# Editing a nanobody against flagellar assembly factor FliW

The surface this nanobody covers on FliW, a flagellar assembly factor from Sulfurimonas denitrificans, combines strands, short helical stretches and loops. Hydrophobic side chains dominate the strands and helices, while the loops carry many charged and polar groups.

Target sequence: MKFDVCVPILGFENVKEVTLEKIDDAFMRMESSNDEHISFTLINPFALREYDFEIPDATQKLLEIDEKSNILILNIAIIQTPVEDTVVNFIGPMIFNTDNNKAAQLVLSESTKYGVAEKISLYLKK

Starting nanobody: QWQLVESGGGLVQAGGSLRLSCTASGFTVDSHIMGWYRQTAGNEREWVALILNEEYRNYADSVKGRFTISRDNAKNTVYLQMNSLKPEDTAVYYCTAREQNSIKRPFYRYWGQGTPVTVSS

Predicted structure:
């Protein structure tokens, strides 16, 4: 599924179009359509921890989100070896409108308690 | 209309076990991130556990190793198996659901009415 990036991903402002591919129920692969060397692993943050934020009105307008919209929220993960050292950006969730194929990175305010590089092992310990 | 109905709470001695159940109607549990919270008097609700599916489950540190969340999709029911119970586990336990995928209000969460658990020493 292809998406137009309406609000740039921080540090990757030249990524304008991405494709999403499901890996499993928690992970997806996001690849840049215009730069084959740029790809991301995304994770469902709600499967990892307690996680809540509001999508600002400006972002909702850019993504054309309303009460009936189908949206997907995924966070960028940097996969490490061993996998327990994988980190997740909880400050910068990706928002996807699956009805119109628009995407944006939302950068949360400093008033949130979330981190930009939190280890996944904190949430997936056996 | 959606509904979550908890059951299985009660009085139990420390070291004992209880199994809480949460039956959903109006949606399927496998389309949601299901979870449990608990609340003591005068405090905010405390997260206990969540389940996306059998491969992705997580627990608060205070219950890890003692509590197990599971689900039965055929019965549309989520369970919390609580073992090695302590007096500090005394609370009202709430089942909760959050939509797993794209939906109108991605942060909307459904709550049950709660089931009380008392752990005596």
């Amino acid at each position: 599924m292809k998406f137009d990036v309406c609000v740039p991903i921080l540090g990757f402002e030249n990524v304008k179009e991405v494709t999403l591919e499901k890996i499993d129920d928690a992970f997806m692969r996001m690849e840049s359509s215009n730069d084959e060397h740029i790809s991301f692993t995304l994770i469902n943050p709600f499967a990892l921890r307690e996680y809540d934020f509001e999508i600002p009105d400006a972002t909702q307008k850019l993504l054309e989100i309303d009460e009936k919209s189908n949206i997907l929220i995924l966070n960028i993960a940097i996969i490490q070896t061993p996998v327990e050292d994988t980190v997740v950006n909880f400050i910068g969730p990706m928002i996807f409108n699956t009805d119109n194929n628009k995407a944006a990175q939302l950068v949360l305010s400093e008033s949130t308690k979330y981190g930009v590089a939190e280890k996944i092992s904190l949430y997936l310990k056996k | 209309q959606w509904q979550l109905v908890e059951s299985g709470g009660g009085l139990v001695q420390a070291g004992g076990s209880l199994r809480l159940s949460c039956t959903a109607s109006g949606f399927t549990v496998d389309s949601h991130i299901m979870g449990w919270y608990r609340q003591t008097a005068g405090n905010e609700r405390e997260w206990v556990a969540l389940i996306l599916n059998e491969e992705y489950r997580n627990y608060a540190d205070s219950v890890k190793g003692r509590f197990t969340i599971s689900r039965d999709n055929a019965k549309n029911t989520v369970y919390l198996q609580m073992n090695s119970l302590k007096p500090e586990d005394t609370a009202v336990y709430y089942c909760t659901a959050r939509e797993q995928n794209s939906i109108k209000r991605p942060f909307y969460r459904y709550w049950g009415q709660g089931t009380p658990v008392t752990v005596s020493s």

All structures and binding outcomes here come from computation, not measurement. Numbering is sequential along each chain and follows no antibody scheme. Each trial edits the parent sequence, meaning the best design so far, in its binding loops (CDR1, CDR2 and CDR3).

## Trial 1: E55R+K104R+F107K

These edits add positive charge to CDR2 and CDR3. The starting nanobody has no reliable placement on FliW, so the old residues have no assignable contacts. In simulations of the complex, the variant binds as poorly as the parent sequence. It also lacks a settled position, and the edits are dropped.

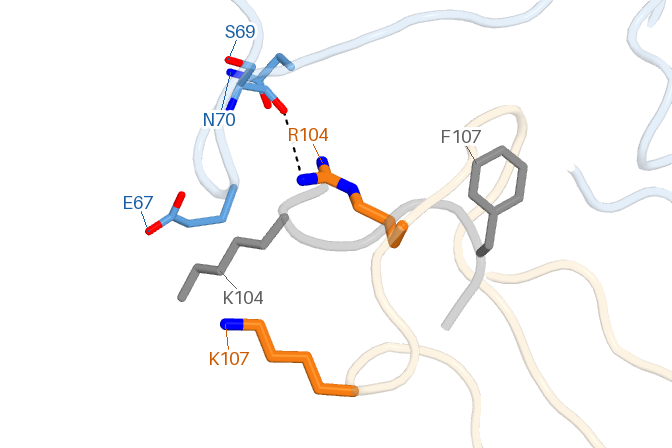
K104R+F107K near target E67, S69 and N70, with the old binder laid onto the new pose, old side chains in gray, new ones in orange and target residues in blue. Each close-up shows one of several predicted models, with close polar atoms joined by dashes; the text follows the consensus of the predictions, so the two can differ.

## Trial 2: S102E+R105V

In CDR3, again without known contacts, serine becomes glutamate and arginine becomes valine. The predicted outcome for engagement of the target is an improvement, and both edits are kept.

The nanobody now adopts a defined position, with its E102 against target L72 and its V105 against target I65 and I71. Valine plausibly suits those isoleucines better than a charged arginine does, though either edit could be responsible.

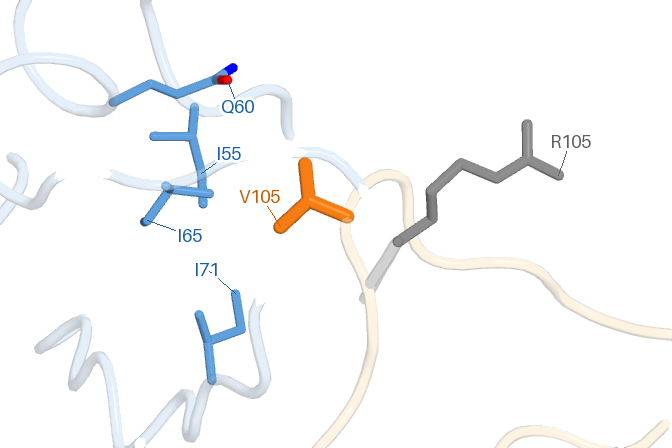
R105V with target I55, Q60, I65 and I71.

## Trial 3: L50V+R57Q+I103F

Binder L50 rests on target A47 and R49, and binder R57 on target K125. Binder I103 touches target I71 and I73, sharing a backbone hydrogen bond with the former. Under these edits, predicted affinity goes down, and the parent sequence stays.

The variant cannot be placed reliably. Valine may be too short or phenylalanine too bulky, but no contacts are available to tell.

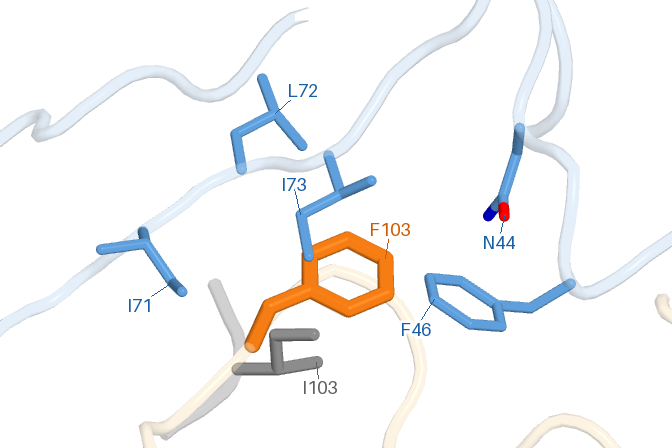
I103F with target N44, F46, I71, L72 and I73.

## Trial 4: L50V+N58M

The leucine on target A47 and R49 is shortened again, and methionine replaces binder N58, which hydrogen-bonds to the backbone of target L48. What happens to modelled binding is that it falls sharply, so neither edit is kept.

No dependable complex emerges. Methionine cannot reproduce the hydrogen bonding of an asparagine side chain, although L50V, common to this loss and the previous one, is also suspect.

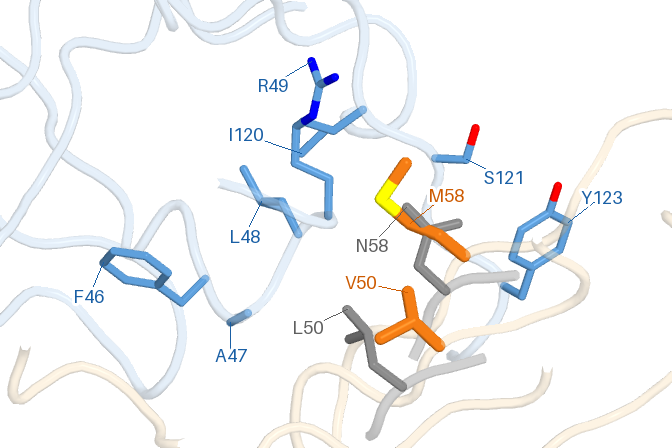
L50V+N58M with target A47, L48, R49 and Y123.

## Trial 5: R98W+E102W+R109H

Binder R98 and R109 form salt bridges with target D52. The former also leans on target F46, while binder E102 touches target L72. Compared with the parent sequence, the computed binding outcome is a large loss, and the edits are discarded.

The nanobody's position becomes uncertain. Removing the salt bridges or crowding the loop with tryptophans could each account for that.

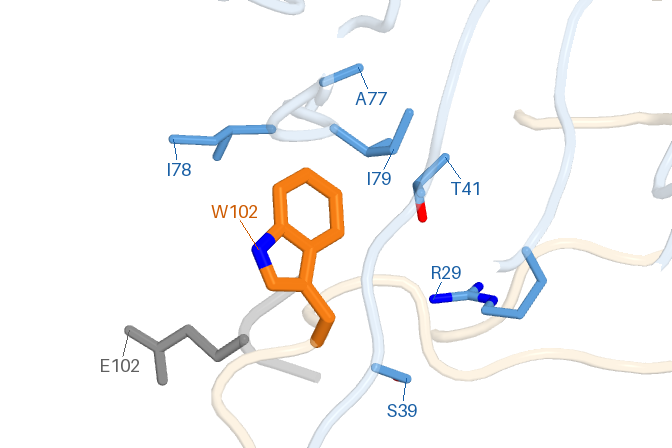
E102W near target R29, S39, T41 and I78, with the old binder laid onto the new pose.

## Trial 6: Q100I+N101W+I103V

Binder Q100 hydrogen-bonds through its backbone to target N44, binder N101 only grazes target L72, and binder I103 lies on target I71 and I73. In simulations, this variant binds far more favorably than the parent sequence and replaces it.

Binder W101 spreads across target K22, D25, A26, M28, N44, L72 and L74. Binder I100 and V103 retain their backbone bonds, and CDR2 gains contact with target Y123 and L124. Burying a broad ring on a partly hydrophobic patch is a likely contributor, although the edits are not tested separately.

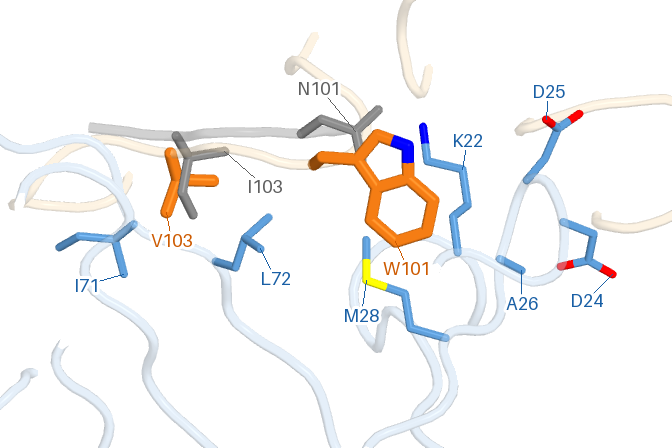
N101W+I103V with target K22, D25, A26, M28, I71 and L72.

## Trial 7: W101S+V103S+K104L

Serines replace that tryptophan and the valine on target I71. Leucine replaces binder K104, which hydrogen-bonds to target N70 and the backbone of target K68. The predicted outcome for engagement is a large loss, leaving the parent sequence in place.

The variant has no convincing placement, probably because it gives up hydrophobic surface and lysine's hydrogen bonds together.

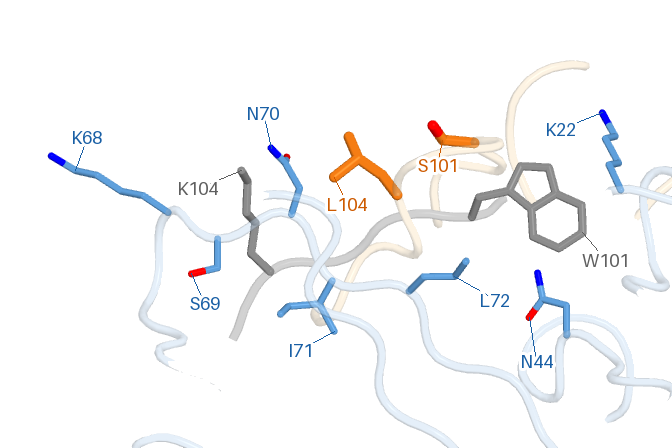
W101S+K104L with target K22, N44, K68, N70 and L72.

## Trial 8: E55R+Y56F+R57I

In CDR2, E55 brushes target L124 and K125, Y56 sits on target A26, L48 and L124, and R57 pairs its backbone with target K125. Under these edits, expected affinity holds roughly steady, and they are not adopted.

Binder R55 forms a salt bridge with target D24, binder F56 keeps the ring's contacts, and binder I57 preserves the backbone bond while resting against target K125. Conserving the existing interactions may explain why little changes.

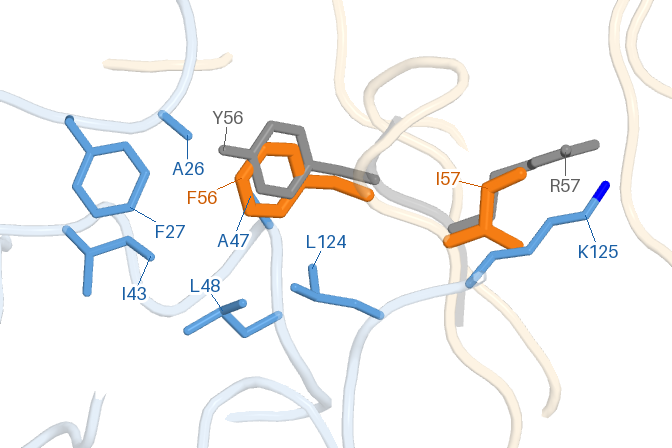
Y56F+R57I with target A26, L48, L124 and K125.

## Trial 9: R57I+P106G

Binder R57 has its backbone bond to target K125, while P106 in CDR3 makes no lasting contact. What happens to predicted binding is that it goes up, and both edits carry forward.

Binder I57 touches target K125 without that bond. Binder G106 pairs its backbone with target E67, and binder V105 does likewise with target S69. Unlike proline, glycine has an amide hydrogen and bends freely, which may let CDR3 align with this target loop. Trial 8 hints that R57I matters less, without isolating it.

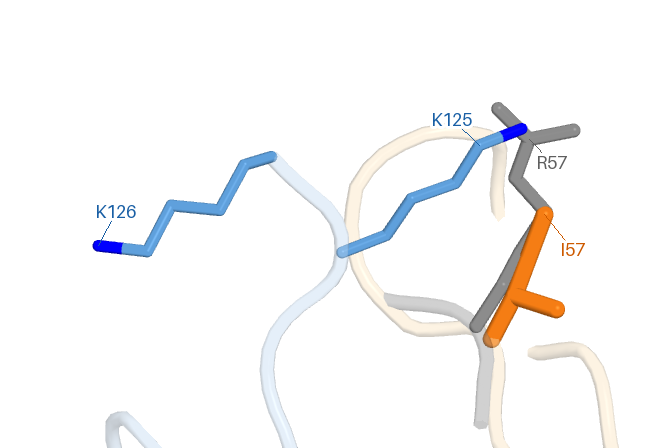
R57I with target K125 and K126.

## Trial 10: V103L+V105H

Binder V103 is backbone-bonded to target I71, and binder V105 nestles among target I65, D66, E67, S69 and I71. Against the parent sequence, the modelled binding outcome is a large loss, so both valines stay.

Binder L103 reaches target F46, and binder H105 hydrogen-bonds to target Q60 and the backbone of target D66. However, the histidine loses contact with target I71, and the bond between binder G106 and target E67 disappears. Larger side chains may disturb the loop's fit even while adding contacts.

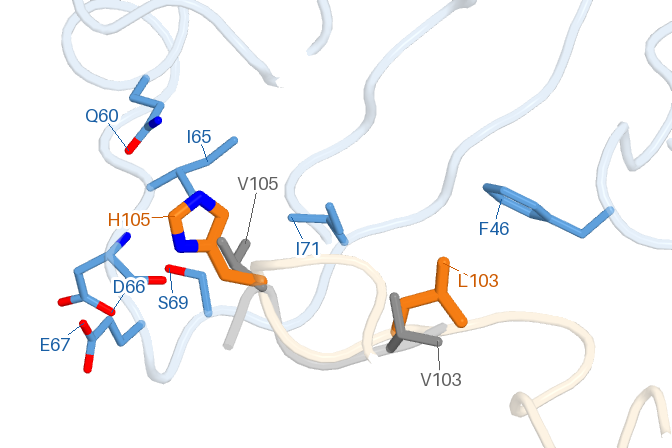
V103L+V105H with target F46, Q60, D66, E67 and I71.

## Trial 11: E55R+Y56F+K104R

Binder E55 skims target L124 and K125, binder Y56 covers target A26, L48 and L124, and binder K104 hydrogen-bonds to target N70. In simulations, the variant binds about as favorably as the parent sequence, which is retained.

Binder R55 bridges to target D24, binder F56 adds target A47, and binder R104 shifts to target K68. Lost hydrogen bonds to target D25, N70 and T98 may offset these additions.

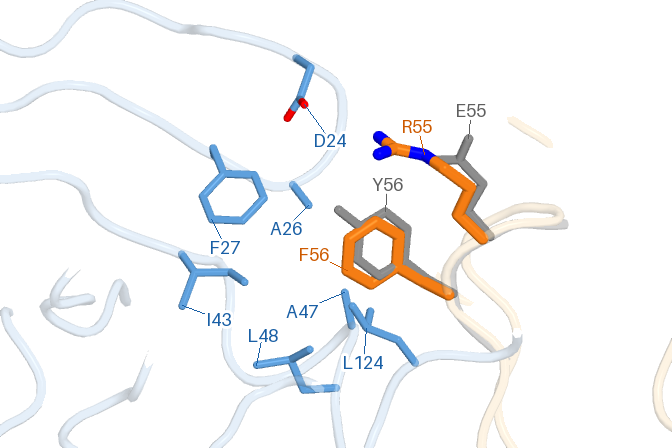
E55R+Y56F with target D24, A26, A47, L48 and L124.

## Trial 12: E55R+Y108M+R109L

Binder E55 again has only marginal contacts, binder Y108 grazes target I55 and I71, and binder R109 forms a salt bridge with target D52. The predicted outcome for engagement is a slight improvement, and all three edits are kept.

Binder R55 pairs with target D24 and D25. Binder M108 just reaches target I71, and binder L109 has no persistent partner. Placing a positive charge beside the acidic loop may help, but E55R also appears in neutral trials, so the source of the gain is unclear.

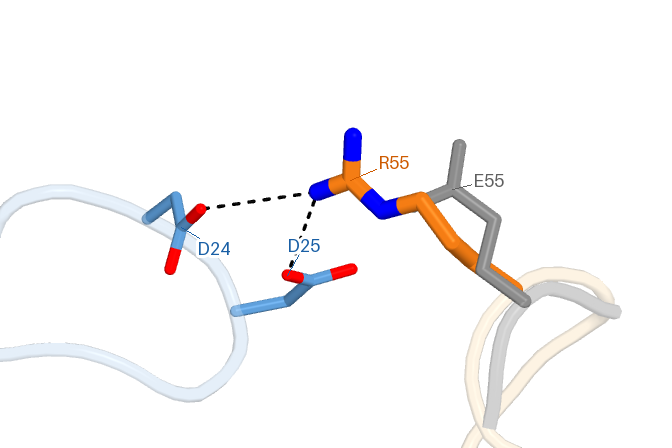
E55R with target D24 and D25.

## Trial 13: Y56F+K104R

Binder Y56 now contacts target D25, A26, L48 and L124, while binder K104 lies loosely along target E67 through N70. Under these edits, computed affinity holds about steady, and the parent sequence stands.

Binder F56 keeps all those partners except target D25, and binder R104 rests on target K68. Binder R55 loses its salt bridges, suggesting that they are dispensable or offset by its new backbone bond to target K125.

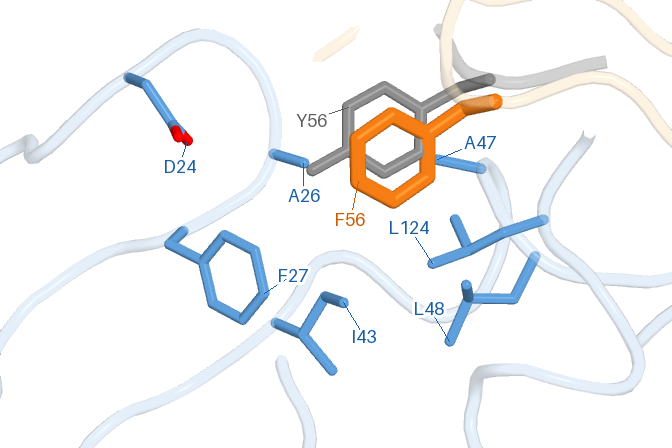
Y56F with target D24, A26, L48 and L124.

## Trial 14: T28I+Y56F+K104R

The same pair, starting from the same contacts, is joined by an edit to T28, a CDR1 residue with no regular target partner. Predicted binding essentially stays put, and the edits are left out.

Binder F56 and R104 behave as before, and binder I28 does not engage the target, which probably explains why it adds nothing.

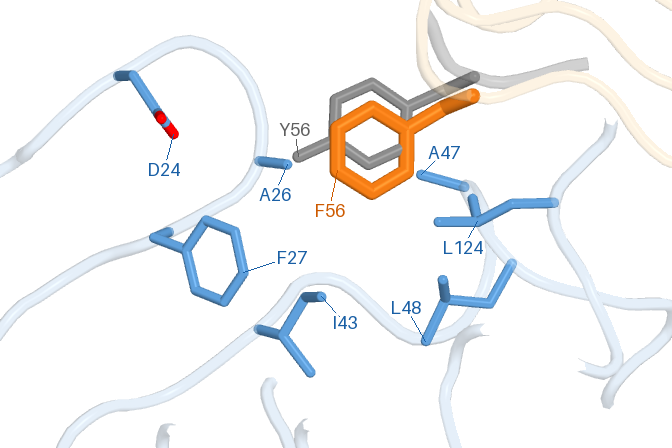
Y56F with target A26, F27, A47, L48 and L124.

## The resulting design

The best design comes from trial 12 and is predicted to bind far better than the starting nanobody, with a confidently modelled interface. It carries E55R+R57I+Q100I+N101W+S102E+I103V+R105V+P106G+Y108M+R109L.

Final sequence: QWQLVESGGGLVQAGGSLRLSCTASGFTVDSHIMGWYRQTAGNEREWVALILNERYINYADSVKGRFTISRDNAKNTVYLQMNSLKPEDTAVYYCTAREIWEVKVGFMLYWGQGTPVTVSS

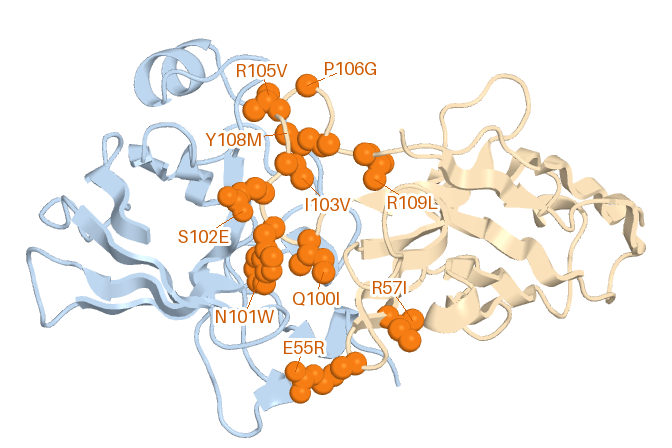
The whole final complex, with FliW in pale blue, the nanobody in pale orange and side chains that differ from the start as orange spheres.

## What FliW wants from a binder

Because the edits come in groups, preferences at single positions are inferences. In CDR3, the predictions favor a large aromatic at 101, over target M28, L72 and L74, and glutamate at 102, beside target T98. They also favor compact valines at 103 and 105 and glycine at 106, whose backbones pair with target I71, S69 and E67 respectively.

In CDR2, they favor leucine at 50 against target A47 and R49, and asparagine at 58 to bond with the target backbone. Either tyrosine or phenylalanine serves at 56, and arginine at 55 offers at most a small benefit.

The predictions argue against shrinking binder positions 50 or 101, putting serine at 103, adding bulk at 103 or 105, or placing tryptophans at 98 and 102. They favor a close fit with intact backbone hydrogen bonds over extra contacts from larger side chains.